Replacements in a nanobody designed against an archaeal DUF211 protein

The target, a DUF211 domain-containing protein from Archaea: MAKILKIVLDILKPSEKLSSSDLVSMLVDVKGTDIVDLKVDEVDKKVETVSVVIEGSDLDLQKIQDVIAKSGASLHSIDQIKAKGNQENV

The starting binder, a nanobody (VHH): QVQLQESGGGLVQAGGSLRLSCAASGSGFRIIKAGWYRQAPGKQRELVAHSTSYGITDYADSVKGRFTISRDNAKNTVYLQMNSLKPEDTAVYYCNAALLNSSYTARRYWGQGTQVTVSS

Computed backbone of the complex, before any changes:
Amino acid sequence: MAKILKIVLDILKPSEKLSSSDLVSMLVDVKGTDIVDLKVDEVDKKVETVSVVIEGSDLDLQKIQDVIAKSGASLHSIDQIKAKGNQENV
Amino acid sequence: QVQLQESGGGLVQAGGSLRLSCAASGSGFRIIKAGWYRQAPGKQRELVAHSTSYGITDYADSVKGRFTISRDNAKNTVYLQMNSLKPEDTAVYYCNAALLNSSYTARRYWGQGTQVTVSS
């Protein structure tokens, strides 16, 4: 019933096999997602650490996690979740 | 500031055709997902057609075979060809698109809507 509005993720992705543009494209396709903003924090020969901010009106955290796993990236941590409560149920 | 502007709506008789256009203003981005939605009075907005970043198209069952989504990436424009129109297709049609810039930001935008009215 609560709606998730913003998620901040720390993601480890392969440097060559998964471009940042492809990861952003896959994430913005998730229903309920309005904005995906990716920042590269660290670059290694094989992996990159990226910070990803996702915003929307009703984010699907489980689907977002599934997309990350399917892309070949690893979710290191969920650093922030912002949600709003449903106060209309009385 | 990016905006989506729909055009091509209007009044048409049943069995007729219309082509809707949705142009994204500005530069420095590319369309990576686009779709058309519609909302009739008293109803919720529903998906009509969309095209994914990989070029896969999908349609609502009620319009399959009659409507075709396409796009021209050079013009940053999305189209909806609507054939064999029925009174049930009467609605405000909205464009929705996700745009990706070179700084790895993808943002979803909505158009203002264009009225389509199909008379019997």
């Amino acid at each position: 019933m609560a709606k998730i509005l913003k998620i901040v993720l720390d993601i480890l992705k392969p440097s060559e096999k998964l471009s940042s543009s492809d990861l952003v494209s896959m994430l913005v396709d998730v229903k309920g997602t309005d904005i995906v903003d990716l920042k590269v924090d660290e670059v290694d020969k094989k992996v990159e650490t990226v910070s990803v901010v996702i915003e929307g009106s009703d984010l699907d955290l489980q689907k977002i996690q599934d997309v990350i796993a399917k892309s070949g990236a690893s979710l290191h941590s969920i650093d922030q979740i912002k949600a709003k409560g449903n106060q209309e149920n009385v | 500031q990016v905006q989506l502007q729909e055009s091509g709506g209007g009044l048409v008789q049943a069995g007729g055709s219309l082509r809707l256009s949705c142009a994204a203003s500005g530069s420095g981005f590319r369309i990576i997902k686009a779709g058309w939605y519609r909302q009739a009075p008293g109803k919720q907005r529903e998906l009509v057609a969309h095209s994914t970043s990989y070029g896969i198209t999908d349609y609502a069952d009620s319009v399959k075979g009659r409507f075709t989504i396409s796009r021209d990436n050079a013009k940053n424009t999305v189209y909806l060809q609507m054939n064999s129109l029925k009174p049930e297709d009467t609605a405000v049609y909205y464009c929705n698109a996700a745009l990706l810039n070179s700084s790895y930001t993808a943002r979803r935008y909505w158009g203002q809507g264009t009225q389509v009215t199909v008379s019997s």

The site on the target comprises a helical stretch from Ser20 to Asp29, a loop from Val30 to Thr33, and a strand from Asp34 to Val40. The binder's CDR1 loop lies against the helix. Its CDR3 loop also touches the helix and runs alongside the strand, where binder residues Tyr104, Ala106 and Arg108 make backbone-to-backbone hydrogen bonds with target Leu38, Val36 and Asp34, respectively.

Numbering is sequential along each chain and follows no antibody scheme. All structures and effects on binding come from a computational model rather than from measurement. Each candidate is made from, and compared with, the best design so far, called the baseline.

The first candidate carries S53P in CDR2, where serine only grazes target Ser25 and Asp29. Predicted affinity is about the same, so the baseline stands. Proline finds no stable contact. Elsewhere, binder Tyr54 gains a hydrogen bond to target Asp22 while binder Lys33 loses its bond to the backbone of target Asp29, changes that may cancel.

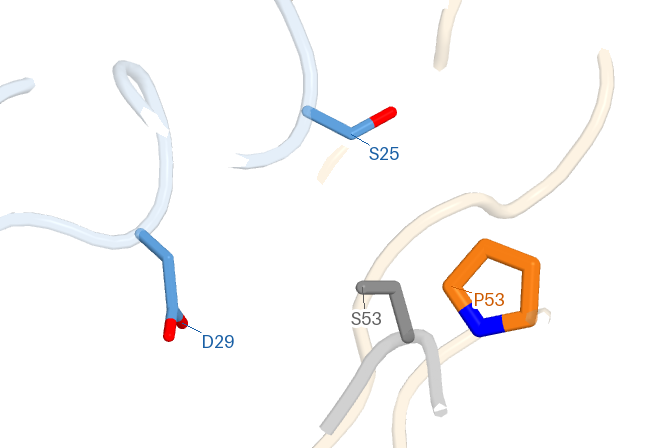
S53P near target Ser25 and Asp29, with the old side chain in gray, the new one in orange and target residues in blue. Only one of the repeated predictions is pictured each time, with dashes for its possible hydrogen bonds; some don't hold up in repeat predictions, and the text doesn't count them.

R108K replaces a CDR3 arginine that rests against target Asp34 and hydrogen-bonds to the backbones of target Val28 and Thr33. Predicted affinity is higher, and this becomes the baseline. Lysine keeps those bonds and the backbone pairing with Asp34, but now packs against Val28 and Thr33, while binder Ala98 loses touch with Val28. The compact amine probably fits the end of the helix better than arginine's broad guanidinium group.

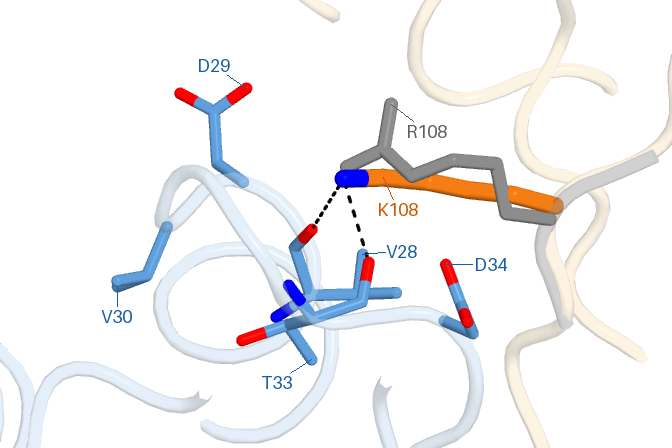
R108K with target Val28, Asp29, Val30, Thr33 and Asp34.

T105S removes a methyl group from the CDR3 threonine that hydrogen-bonds to target Asp37. With predicted affinity essentially unchanged, threonine stays. Serine makes the same bond, suggesting that the methyl contributes little.

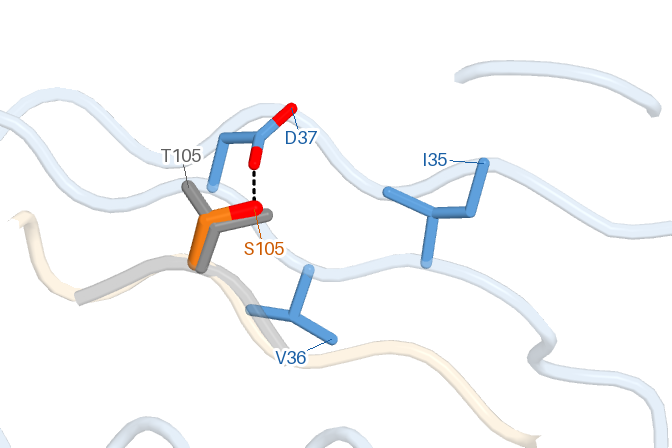
T105S beside target Ile35, Val36 and Asp37.

In CDR1, I32V shortens an isoleucine that lies against target Ser25. The candidate has higher predicted affinity and is carried forward. Valine still touches Ser25, and binder Ala98 regains its contact with target Val28. A smaller branched side chain may let the helix settle closer.

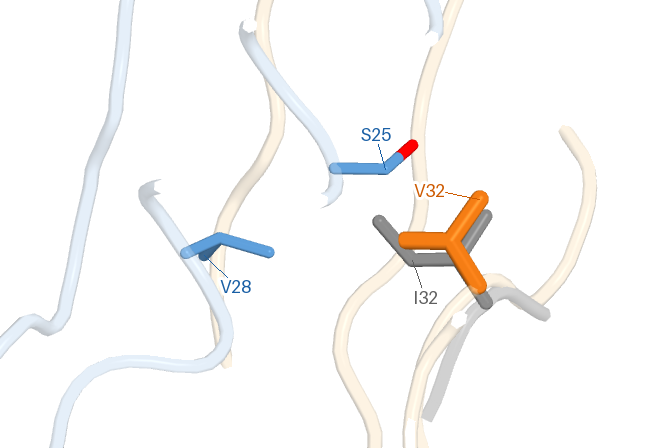
I32V with target Ser25 and Val28.

A106S adds a hydroxyl to the CDR3 alanine that touches target Val28 and pairs with the backbone of target Val36. Predicted affinity is far lower, and alanine is retained. The model cannot place the binder reliably, so there are no new contacts to read. Plausibly, the hydroxyl would be buried against nonpolar surface without a hydrogen-bond partner.

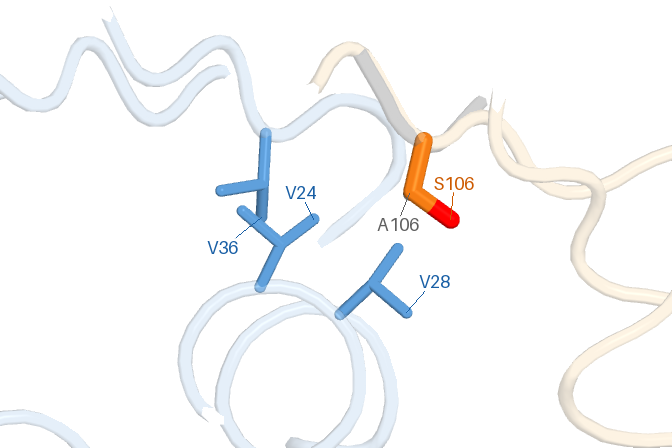
A106S with target Val24, Val28 and Val36.

T52N changes a CDR2 threonine that just brushes target Asp29. Predicted affinity hardly moves, and the baseline is kept. Asparagine makes equally marginal contact, so neither residue seems to do much at the interface.

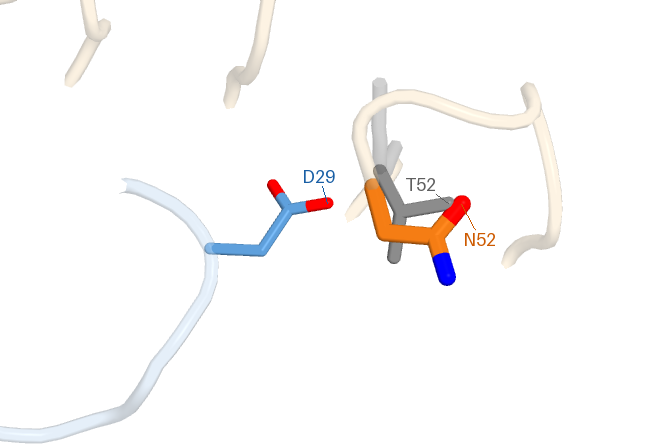
T52N near target Asp29.

R107L puts leucine in place of the CDR3 arginine lying on target Ile35. The result is a much lower predicted affinity, and the replacement is dropped. No dependable arrangement of the complex emerges, so contacts cannot explain the loss. Leucine looks like a natural partner for isoleucine, but this position may need arginine's reach or charge, given that target Asp34 and Asp37 lie on the same strand.

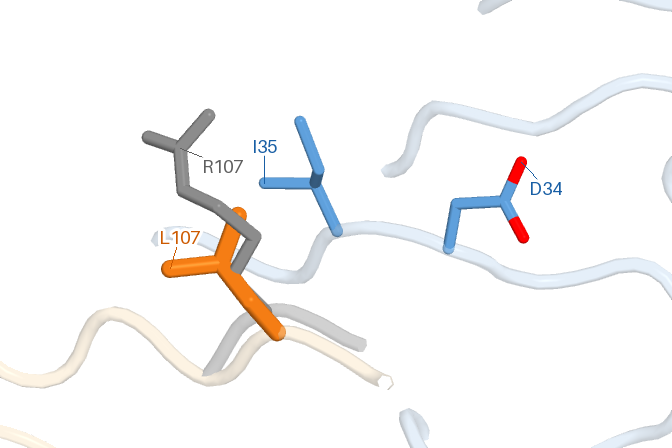
R107L beside target Asp34 and Ile35.

L100F enlarges the CDR3 leucine that sits against Ser21 and Val24 of the target helix. Predicted affinity falls sharply, so leucine remains. The binder's placement becomes uncertain, perhaps because a rigid aromatic ring is hard to accommodate where leucine fits.

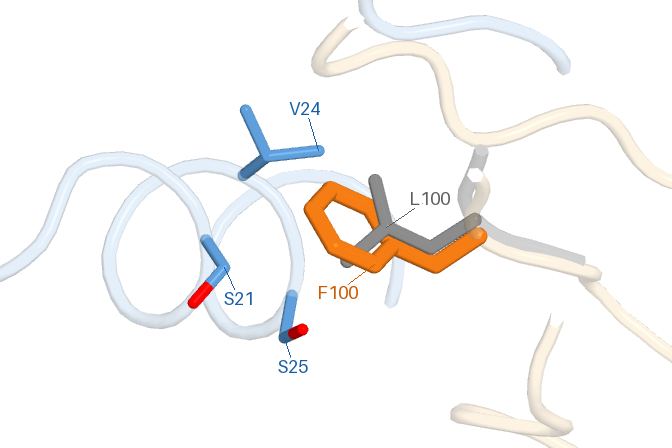
L100F with target Ser21, Val24 and Ser25.

V32P puts proline in CDR1, where valine contacts target Ser25. This candidate's predicted affinity is lower, and valine stays. Proline also contacts Ser25, so the contacts alone give no explanation. Its constrained backbone and missing amide hydrogen may disturb the loop.

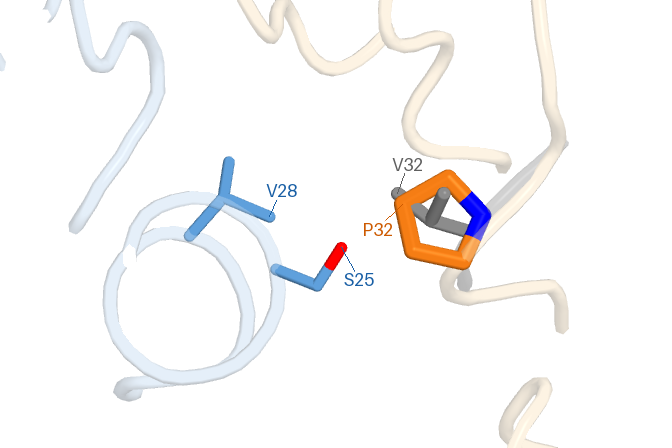
V32P with target Ser25 and Val28.

The next candidate combines K33A and Y104F. In CDR1, Lys33 lies against target Asp29 and hydrogen-bonds to its backbone; in CDR3, Tyr104 touches target Ser20 and Leu38. Predicted affinity is far higher, and both replacements enter the baseline. Ala33 still touches Asp29 but gives up the hydrogen bond, and binder His50 gains one to that aspartate. Phe104 keeps tyrosine's contacts, including the backbone pairing with Leu38, and also reaches target Ser21. Trimming the lysine may give His50 access to Asp29, and removing the hydroxyl may help the ring seat itself. Neither replacement is tested alone, so the gain belongs to the pair.

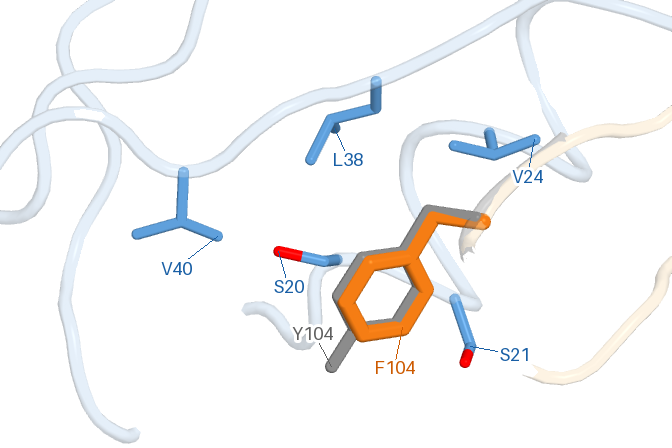
Y104F with target Ser20, Ser21, Val24, Leu38 and Val40.

T105N offers an amide in place of the hydroxyl group at the position bonded to target Asp37. There is no appreciable change in predicted affinity, and threonine is kept. Asparagine also hydrogen-bonds to Asp37, apparently doing the same job.

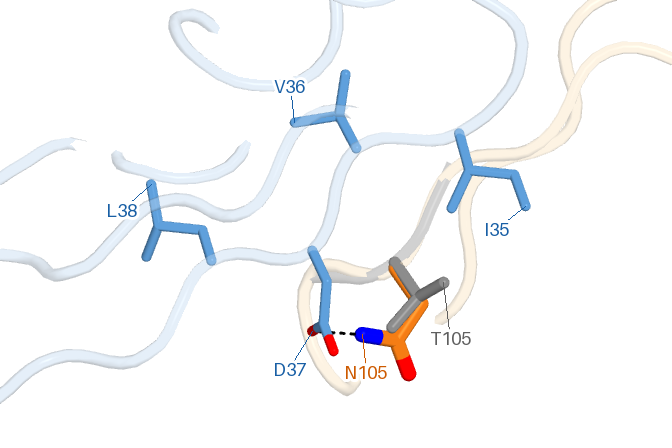
T105N along target Ile35, Val36, Asp37 and Leu38.

A106G removes the methyl group that rests on target Val28. Predicted affinity stays about level, leaving the baseline as it is. Glycine loses that contact but preserves the backbone bond to target Val36, and binder Thr105 gains packing against target Asp37. The methyl thus seems dispensable, and serine's earlier penalty probably reflects added bulk or polarity.

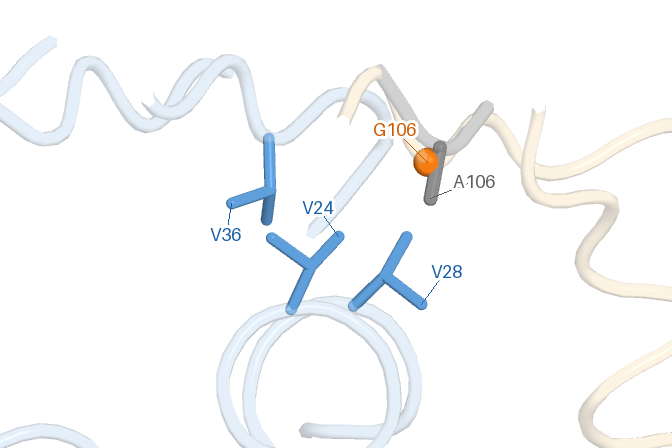
A106G with target Val24, Val28 and Val36.

S53P is now tried on the current baseline, where the serine makes only glancing contact with target Ser25. Predicted affinity comes out higher, and proline is adopted. Its ring packs against target Ser25 and Asp29, contacts it could not hold in the starting design. The intervening replacements, perhaps the smaller side chains in CDR1, may have brought the helix within reach. A replacement that is neutral in one background can help in another.

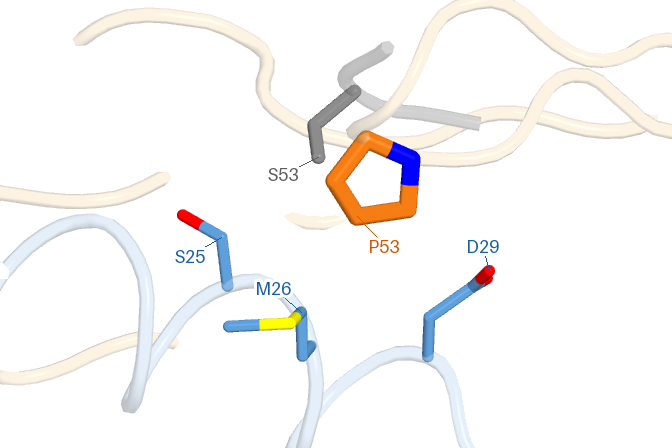
S53P with target Ser25, Met26 and Asp29.

T105K places a positive charge where threonine hydrogen-bonds to target Asp37. The two designs have similar predicted affinity, so threonine remains. Lysine lies against Asp37 without the hydrogen bond. Charge attraction may make up for the loss, or the bond may simply matter little.

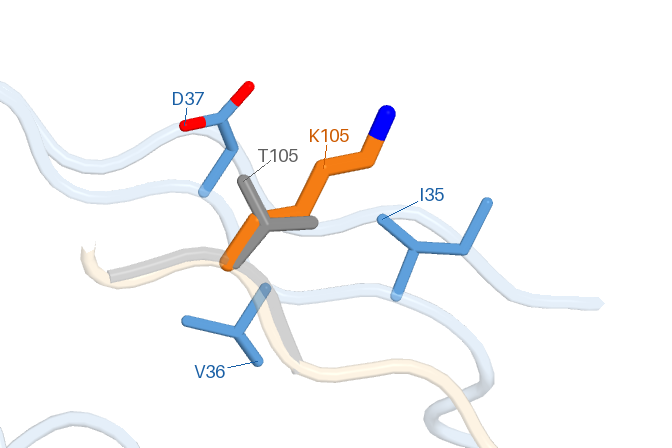
T105K beside target Ile35, Val36 and Asp37.

A33N swaps the alanine touching target Asp29 for a larger, polar residue. It lowers predicted affinity and is not kept. Asparagine maintains the contact and adds a hydrogen bond to the backbone of target Ser25. Binder Tyr54 also gains a bond to target Asp22, and binder Thr105 packs against target Asp37. However, binder Pro53 comes away from Ser25 and Asp29, and Tyr54 from target Met26. The lost CDR2 packing seems to outweigh the new hydrogen bonds.

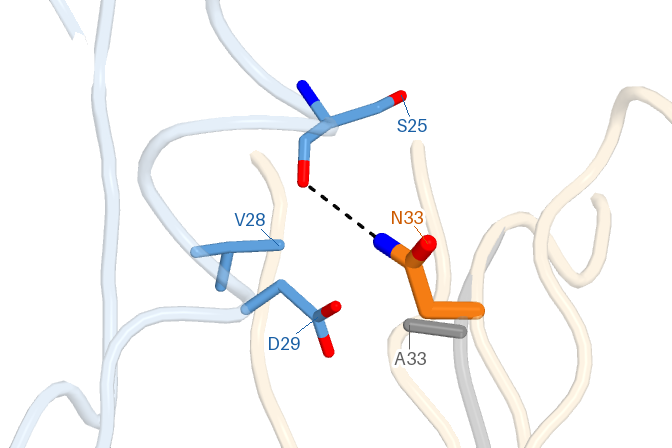
A33N with target Ser25, Val28 and Asp29.

L100F is also tried on the current baseline, where leucine still touches target Ser21 and Val24. Predicted affinity is lower, though by less than before, and leucine stays. This time the complex can be modelled, and phenylalanine touches the same residues. The contacts do not explain the loss, but both results are consistent with a poorer fit for the ring.

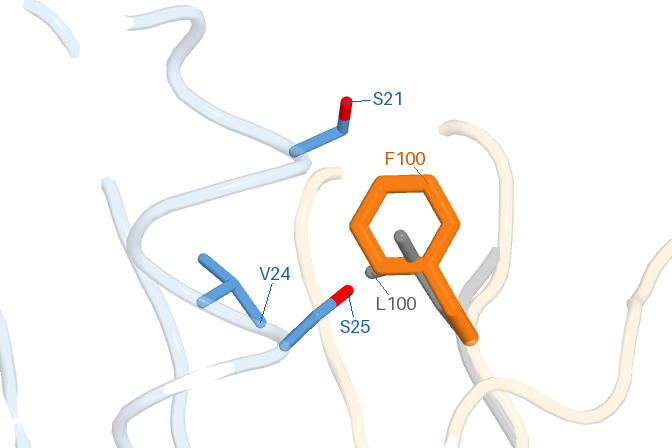
L100F near target Ser21, Val24 and Ser25.

The best design overall carries I32V, K33A, S53P, Y104F and R108K. Its predicted affinity is far higher than that of the starting nanobody, and its interface is modelled with confidence.

Its sequence is: QVQLQESGGGLVQAGGSLRLSCAASGSGFRIVAAGWYRQAPGKQRELVAHSTPYGITDYADSVKGRFTISRDNAKNTVYLQMNSLKPEDTAVYYCNAALLNSSFTARKYWGQGTQVTVSS

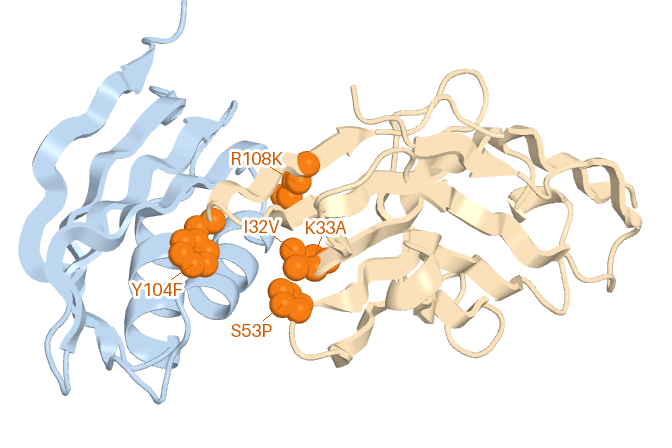
The whole final complex, with the target in pale blue, the binder in pale orange and side chains that differ from the start as orange spheres.

Against this target, the predictions favor a CDR3 that pairs its backbone with the target strand through binder positions 104, 106 and 108. The best design has phenylalanine at 104, against target Ser20 and Leu38. Position 106 suits alanine or glycine, 107 suits arginine over target Ile35, and 108 prefers lysine, bonding to the backbones of target Val28, Val30 and Thr33. Position 105, facing target Asp37, accepts every polar side chain tried.

Along the target helix, the predictions favor compact side chains that pack closely: leucine at binder position 100, valine at 32, alanine at 33 and, in that setting, proline at 53. Binder His50 bonds to target Asp29, and binder Tyr54 rests on target Met26. The replacements to avoid are serine at 106, leucine at 107 and phenylalanine at 100, followed by proline at 32 and asparagine at 33.